# Fitting a minibinder to an Albimonas acetyltransferase

A tryptophan on a helix, with valines and a methionine nearby, marks the binding site on this GNAT-family acetyltransferase from Albimonas. Its partner here is a 63-residue minibinder. All structures are models, and all effects on binding are computed estimates, untested by experiment.

Target sequence: MTRAPLSDPGAGSAAEPRPTGRVEIAEATSPEDLAAIRALCRAFRTWLMVRYVDHPDIIEAYYAEDRWEALLDDLPRLHAAPEGAILLARLDGRPAGCAMFAPLPEPDACEMKRMYVDGFARGTGVAAGLVEALCALAKARGRTVMRLDTGRIQVEAQALYARRGFVVRGPYYEAPPSLADFLVFMERPL

Starting binder: MLSKKEEKLEEKLLDLAYKFARGYATPEEQKEFIRLFRKFAKGGGKKFRKKLKKIANKYEPVI

Predicted starting complex, target first:
């Protein structure tokens, strides 16, 4: 007795190609995690220097090196739980990106800061994963809106945030005049 | 018009930018990239800036 060959006994059940990479996202708590966060934030600033090569005054006004390094030393205090959080993404165990939030003066609002995904992790879902994880954590912590600012010329970031439910809005703080024309403000209900 | 020395430094900076953009620059290479970038940001020509922007556009991380 012979039966017709199954269309493909391996179809849908065979050893499929391995996923291209495992993305793991968690709060940064250990000294090793925080060291990785600081390294990612330094890369973030360096790429802003490149992106704004025609506008060096933006970097001096917003990302001056001394102030940036002091900020990086202070991140655990600025984003302390439960009012804030720092998320670290790893791709196959390697630090790949970060995002963090901190409270805003408005009681229900918080702000996403220092969203960055390293070049080796581009196109792997790390950026979208960080946005969703951070928003979910902020919601679990009682926040009802996530806000952010980004550069007007950073169109790839704006497109990512729009796809993740952020909408453009007016400023939610008074920016220095040197920066005001270069900023886009966005928000997402949580 | 670039001198031979300036052309060599530009090539080194672009090689470092490529490594940095791909996430493979060592800490020492990252420091050297920043040092050269600052030097060329003050006096860099339009052609150099265009090449840097091209690398950034192709390999720029999400920010």
């Amino acid at each position: 007795m012979t039966r017709a060959p199954l269309s493909d006994p391996g179809a849908g059940s065979a050893a499929e190609p391995r996923p291209t990479g495992r993305v793991e996202i968690a709060e940064a708590t250990s000294p090793e995690d925080l060291a990785a966060i600081r390294a990612l934030c330094r890369a973030f600033r360096t790429w802003l220097m490149v992106r704004y090569v025609d506008h060096p005054d933006i970097i001096e006004a917003y990302y001056a090196e001394d102030r940036w390094e002091a900020l990086l030393d202070d991140l655990p205090r600025l984003h302390a739980a439960p009012e804030g959080a720092i998320l670290l993404a790893r791709l196959d165990g390697r630090p790949a990106g970060c995002a963090m939030f901190a409270p805003l003066p408005e009681p229900d609002a918080c702000e996403m800061k220092r969203m960055y995904v390293d070049g080796f992790a581009r196109g792997t879902g790390v950026a979208a994963g960080l946005v969703e994880a951070l928003c979910a954590l902020a919601k679990a912590r009682g926040r009802t809106v996530m806000r952010l600012d980004t550069g007007r010329i950073q169109v790839e970031a704006q497109a990512l945030y729009a796809r993740r439910g952020f909408v453009v809005r007016g400023p939610y703080y008074e920016a220095p005049p040197s920066l005001a024309d270069f900023l886009v403000f966005m928000e997402r209900p949580l | 018009m670039l001198s031979k020395k300036e052309e060599k430094l530009e090539e080194k900076l672009l090689d470092l930018a490529y490594k940095f953009a791909r996430g493979y620059a060592t800490p020492e290479e990252q420091k050297e990239f920043i040092r050269l970038f600052r030097k060329f940001a003050k006096g860099g020509g339009k052609k150099f800036r265009k090449k840097l922007k091209k690398i950034a556009n192709k390999y720029e991380p999400v920010i």

Each variant is made from the best design so far and compared with it. Substitutions are always in the binder, and the residues they contact belong to the target.

## G23H, P61F and I63F

Problem: Gly23 makes a backbone hydrogen bond to Arg94. In the binder's tail, Pro61 rests on Trp47 and Tyr116, and Ile63 on Phe44, Leu48 and Tyr116. Which is predicted to bind more strongly, the start or this variant?

Solution: The start, by a wide margin. The variant has no reliable pose. Larger side chains may crowd these loop positions, but none can be blamed individually.

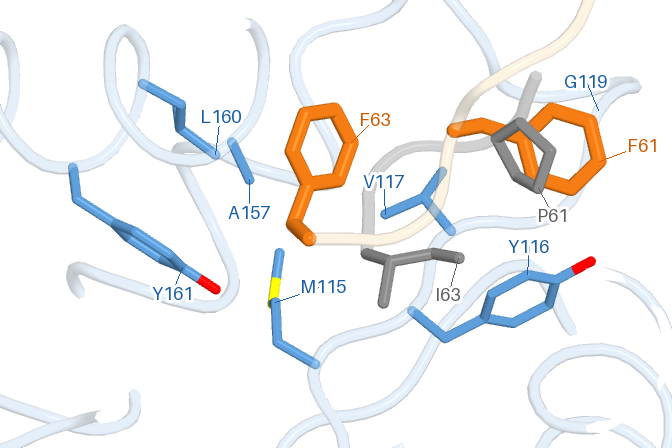
I63F and P61F near target Tyr116 and Leu160, with old side chains gray, new ones orange and target residues blue. These views use one predicted model apiece and draw its polar contacts as dashes; only those that persist from model to model count as bonds in the text.

## K58V

Problem: Lys58, in the third helix, hydrogen-bonds to Arg122 through its backbone. Does valine sacrifice predicted binding strength?

Solution: Yes, and the model finds no convincing placement. Valine's branched side chain suits helices poorly, which might disturb that backbone contact.

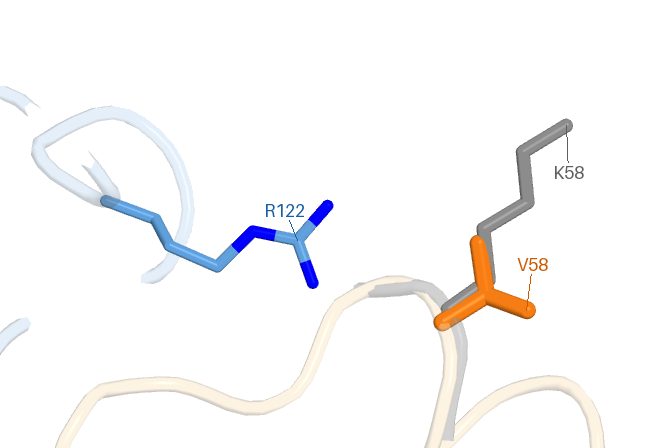
K58V beside target Arg122.

## G23N, V62A and I63M

Problem: Gly23 bonds to Arg94, Val62 pairs backbones with Val117 and touches Ala127, and Ile63 lies against Phe44, Leu48 and Tyr116. Are these substitutions good or bad for predicted binding?

Solution: Very bad, with no dependable pose. Both Gly23 replacements fare poorly, so this loop may need glycine's flexibility, though both come with tail changes.

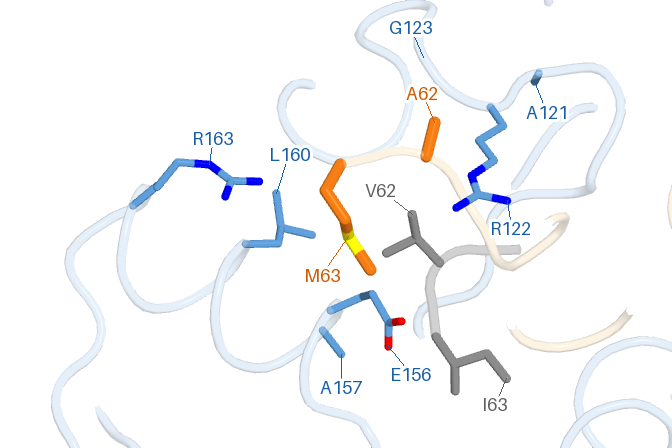
I63M and V62A laid onto the earlier pose, near target Arg122 and Leu160.

## R38Y

Problem: Arg38, in the second helix, forms a salt bridge with Glu65 but sits near the like-charged Arg45. How does tyrosine rank in predicted strength?

Solution: About level, so Arg38 stays. Tyr38 hydrogen-bonds to Arg45 and leans on Met49, perhaps offsetting the lost bridge.

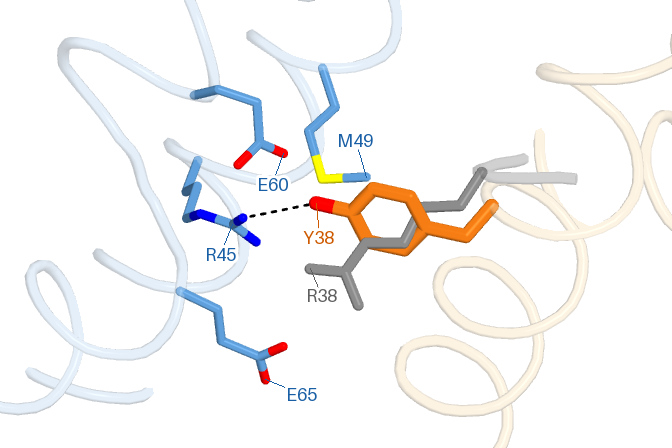
R38Y with target Arg45, Met49 and Glu65.

## R22Y and I63F

Problem: Arg22, in the first helix, grazes Gly119 and Phe120, while Ile63 contacts Phe44, Leu48 and Tyr116. Do two aromatic rings cost predicted strength?

Solution: They do, and the pose becomes uncertain. Phe63 has now appeared in two weaker variants, but never alone.

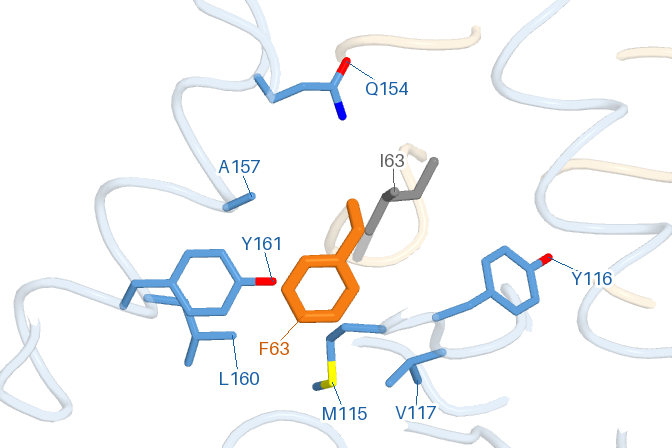
I63F near target Tyr116, Gln154 and Leu160.

## A41M and R49K

Problem: Ala41, in the second helix, has no steady partner. Arg49, in the third, touches Val53 and forms a salt bridge with Asp54. Good or bad for modeled binding?

Solution: Good, and both are carried forward. Met41 reaches Val53, Lys49 keeps Val53 without the bridge, and binder Gln30 gains a hydrogen bond to Thr46. Extra nonpolar contact plausibly outweighs the lost charge pair.

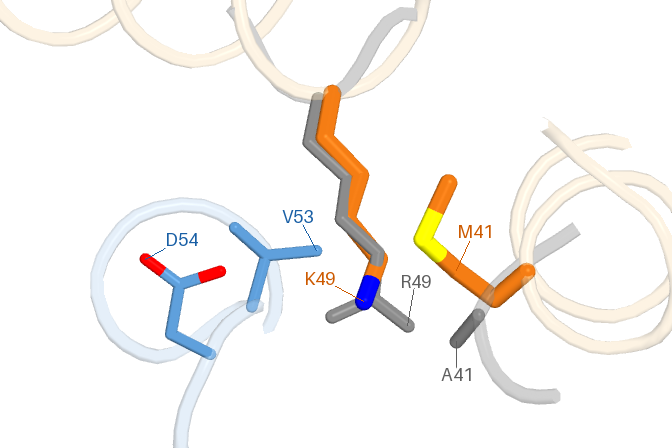
R49K and A41M beside target Val53 and Asp54.

## A21M

Problem: Ala21, in the first helix, sits against Trp47. Which is expected to bind more strongly, alanine or methionine?

Solution: Methionine, which is kept. It spans Trp47 and Val50, probably covering more hydrophobic surface, although binder Ile63 leaves Leu48 and Gln154.

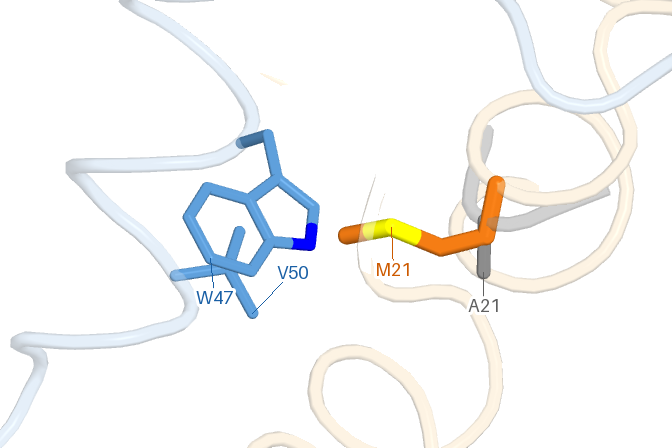
A21M with target Trp47 and Val50.

## F20L and P61R

Problem: Phe20, in the first helix, covers Ala43, Thr46 and Trp47, and Pro61 meets Trp47 and Tyr116. Is predicted strength sacrificed?

Solution: No, it is roughly preserved, and the pair is not adopted. Leu20 retains only Thr46, and Arg61 merely brushes Glu156. Other contacts loosen too, but new packing by binder Gln30 on Thr46 and Ile34 on Met49 may compensate.

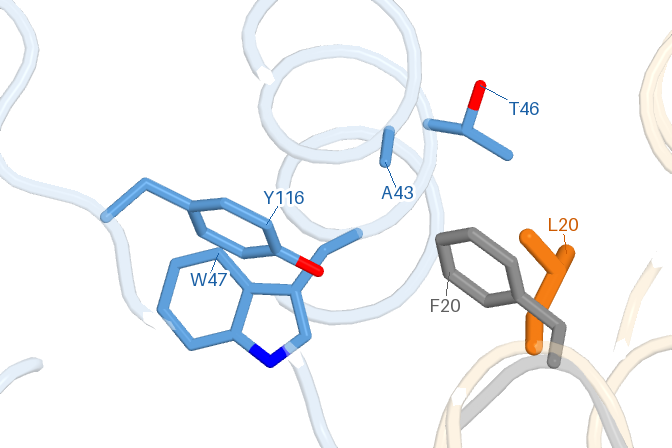
F20L near target Ala43, Thr46 and Trp47.

## F37N and R38Q

Problem: Phe37, in the second helix, lies across Met49, Val50 and Val53, and Arg38 pairs with Glu65. Good or bad for predicted binding?

Solution: Bad. The binder shifts, Asn37 meets Thr46, and Gln38 has no lasting contact. Since tyrosine is tolerated at 38, removing the ring from a nonpolar patch is the likelier cause.

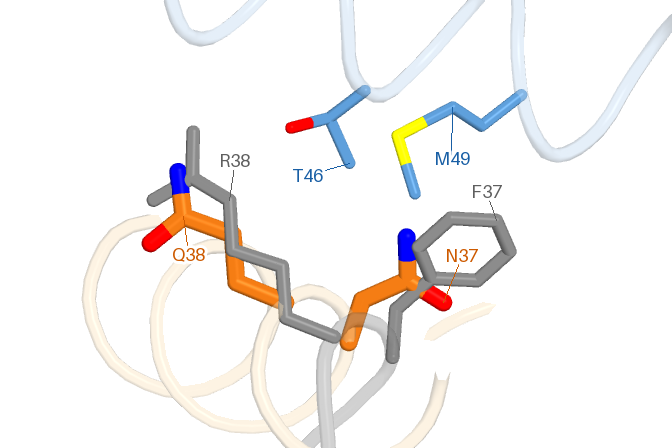
F37N and R38Q near target Thr46 and Met49, with the old binder laid onto the new pose.

## V62K and I63Q

Problem: Val62 now rests on Leu160, and Ile63 has no steady partner. Does the nonpolar tail or the polar one give stronger predicted binding?

Solution: The polar tail, so both substitutions stay. Lys62 makes no steady contact and Gln63 only skims Leu160, while Val50 trades binder Met21 for Leu52. These contacts explain little, though polar residues may suit a loosely held tail.

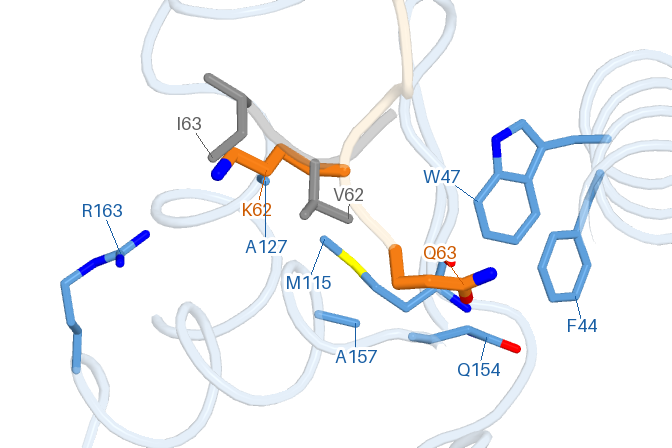
I63Q and V62K near target Gln154 and Arg163, with the old binder laid onto the new pose.

## A56H

Problem: Ala56, in the third helix, only just reaches Val50. Does histidine give up predicted strength?

Solution: No, it adds strength and is retained. His56 nestles against Trp47, Val50 and Arg51 and hydrogen-bonds to Arg51, while binder Glu60 gains a salt bridge with Arg122. A polar ring seems well matched to this partly nonpolar, partly charged spot.

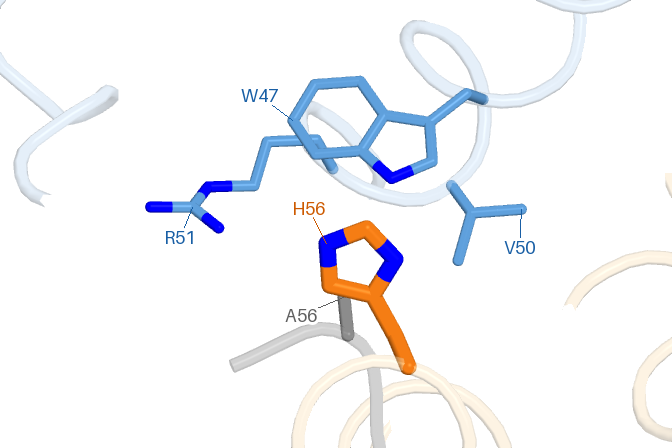
A56H among target Trp47, Val50 and Arg51.

## R22E and F33Y

Problem: Arg22 now pairs backbones with Phe120, and Phe33, in the second helix, covers Thr46 and Val50. Good or bad for modeled binding?

Solution: Very bad. Both positions keep those contacts, but the pose moves, separating binder His56 from Arg51 and Met41 from Pro56. Either the charge reversal or the added hydroxyl could be responsible.

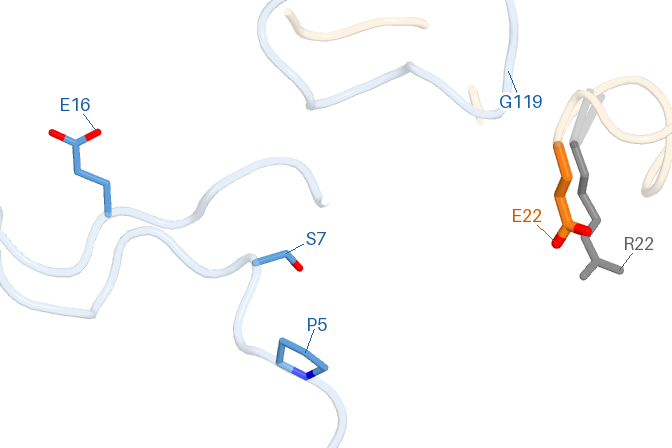
R22E near target Glu16 and Gly119.

## F20I and K49I

Problem: Phe20 contacts Ala43, Thr46 and Trp47, and Lys49 touches Val53. How do two isoleucines rank in predicted strength?

Solution: Far below the best design so far. Ile49 keeps Val53, but Ile20 loses Ala43 and the binder shifts. The earlier Leu20 variant also lacks Ala43 contact without penalty, so isoleucine's shape or the change at 49 may matter more.

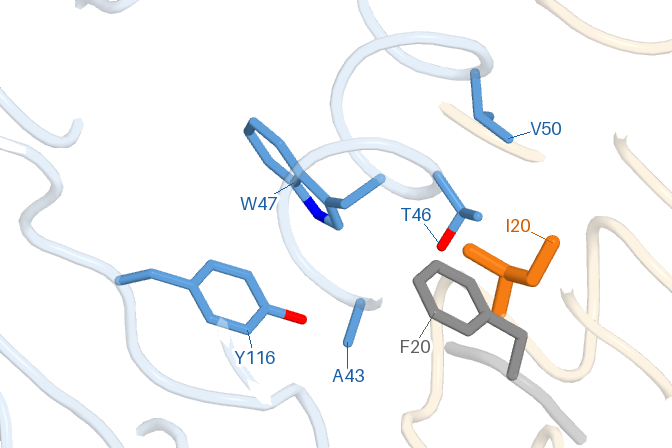
F20I near target Ala43, Thr46 and Trp47.

## K8E, A17F and E60T

Problem: Lys8 and Ala17, in the first helix, lack steady partners. Glu60, in the tail, packs against and hydrogen-bonds to Trp47 and pairs with Arg122, but lies near the like-charged Glu156. Is predicted strength sacrificed?

Solution: No, it improves, and all three are kept. Glu8 stays unengaged, Phe17 reaches Val50, and Thr60 touches Trp47 and Glu156. Binder His56 moves its hydrogen bonding from Arg51 to Trp47. Added packing and reduced repulsion may both contribute.

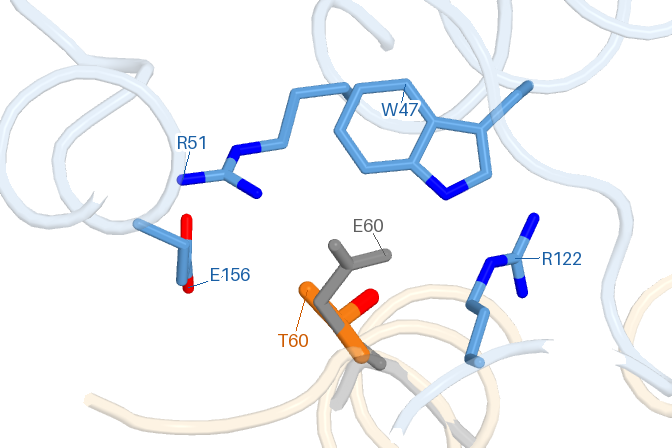
E60T among target Trp47, Arg122 and Glu156.

## E6Q

Problem: Glu6, early in the first helix, has no steady target contact. Good or bad for predicted binding?

Solution: Bad, although Gln6 is equally detached. Binder Lys49 gains a salt bridge with Asp54 and Met41 leaves Pro56, but these distant changes offer no clear explanation.

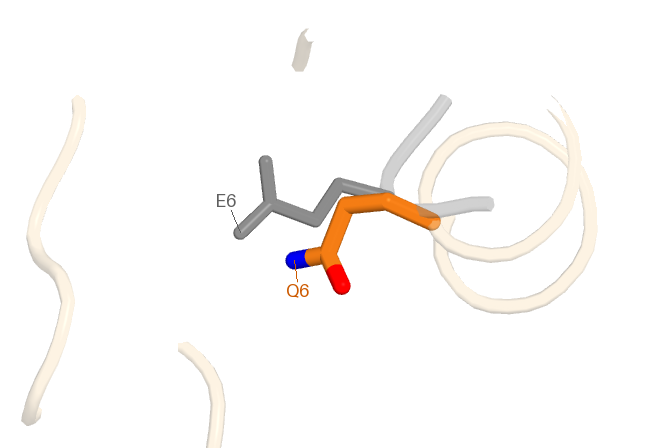
E6Q, with no target residue close enough to draw.

## Y18E and P27E

Problem: Neither Tyr18, in the first helix, nor Pro27, in the second, holds a target contact. Which is predicted to bind more strongly, the best design so far or this variant?

Solution: They look equivalent, so nothing is carried forward. Neither glutamate finds a partner, which probably explains the tie.

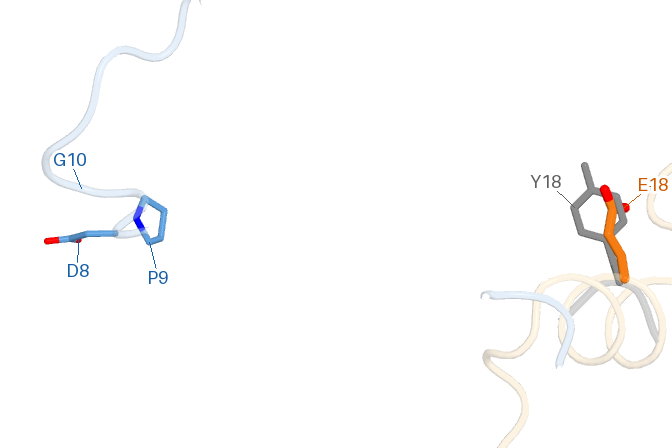
Y18E near target Asp8, Pro9 and Gly10.

## K12R

Problem: Lys12, in the first helix, makes no lasting contact. Does arginine cost predicted strength?

Solution: No, strength looks unchanged, and lysine stays. Arg12 carries the same charge and likewise leaves the target alone.

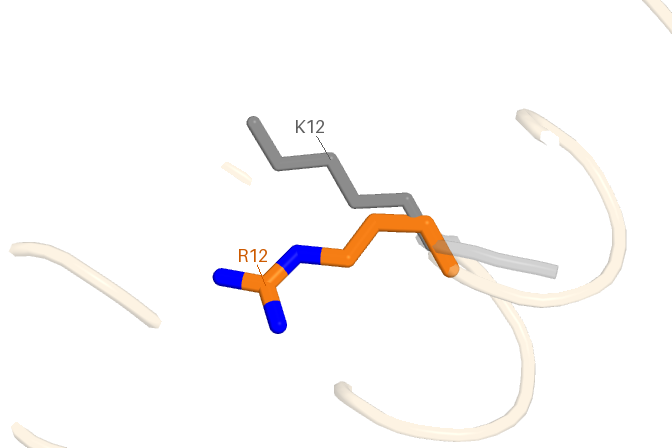
K12R, with no target residue near enough to show.

## L9E and R38K

Problem: Leu9, in the first helix, has no steady partner, and Arg38 pairs with Glu65 close to Arg45. Good or bad for predicted binding?

Solution: Neither, and the pair is left out. Glu9 makes no steady contact. Lys38 keeps the bridge and avoids Arg45, apparently to little effect.

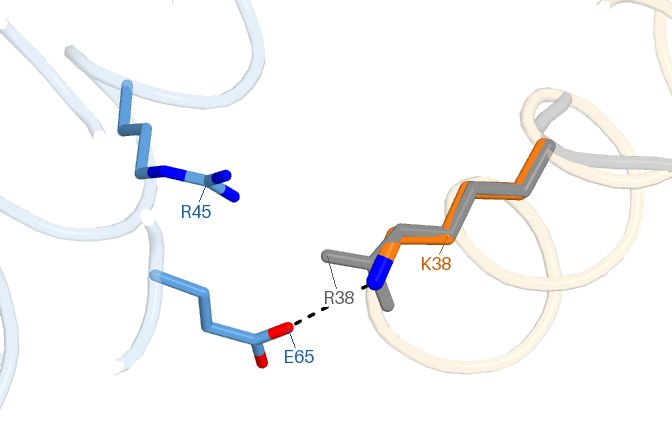
R38K with target Arg45 and Glu65.

## The resulting design

The best design overall carries K8E, A17F, A21M, A41M, R49K, A56H, E60T, V62K and I63Q. It is predicted to bind far more strongly than the start, with a confidently modeled interface.

Final binder: MLSKKEEELEEKLLDLFYKFMRGYATPEEQKEFIRLFRKFMKGGGKKFKKKLKKIHNKYTPKQ

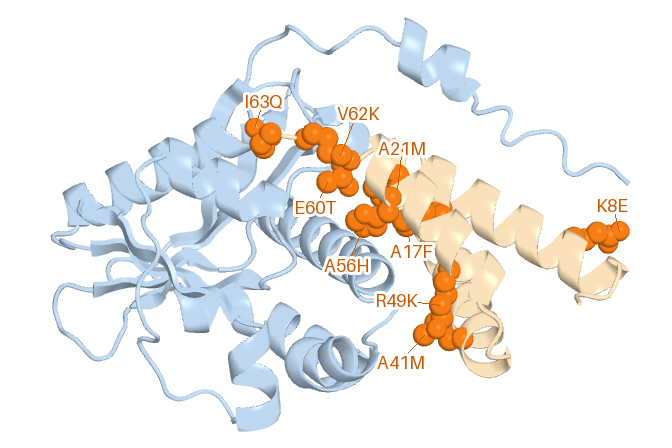
The final complex, with the target pale blue, the binder pale orange and side chains that differ from the start as orange spheres.

## What this target wants

The predictions favor broad nonpolar coverage of the target's Thr46, Trp47, Met49, Val50 and Val53. Binder phenylalanines 17, 20, 33 and 37 and methionines 21 and 41 supply it, and histidine at 56 adds both packing and hydrogen bonds at Trp47. Only Met21 and His56 show gains as single substitutions.

Around this core, the models favor backbone hydrogen bonds to the target's Arg94, Phe120 and Arg122, a salt bridge from binder Lys53 to target Asp54, and a polar tail with Thr60, Lys62 and Gln63. Binder position 38 accepts arginine, lysine or tyrosine.

The predictions argue against valine at 58 and glutamine at 6. More tentatively, because these changes come in groups, they discourage replacing Arg22 or Gly23, a small polar residue at 37, tyrosine at 33, isoleucines at 20 and 49, and phenylalanine or methionine at 63.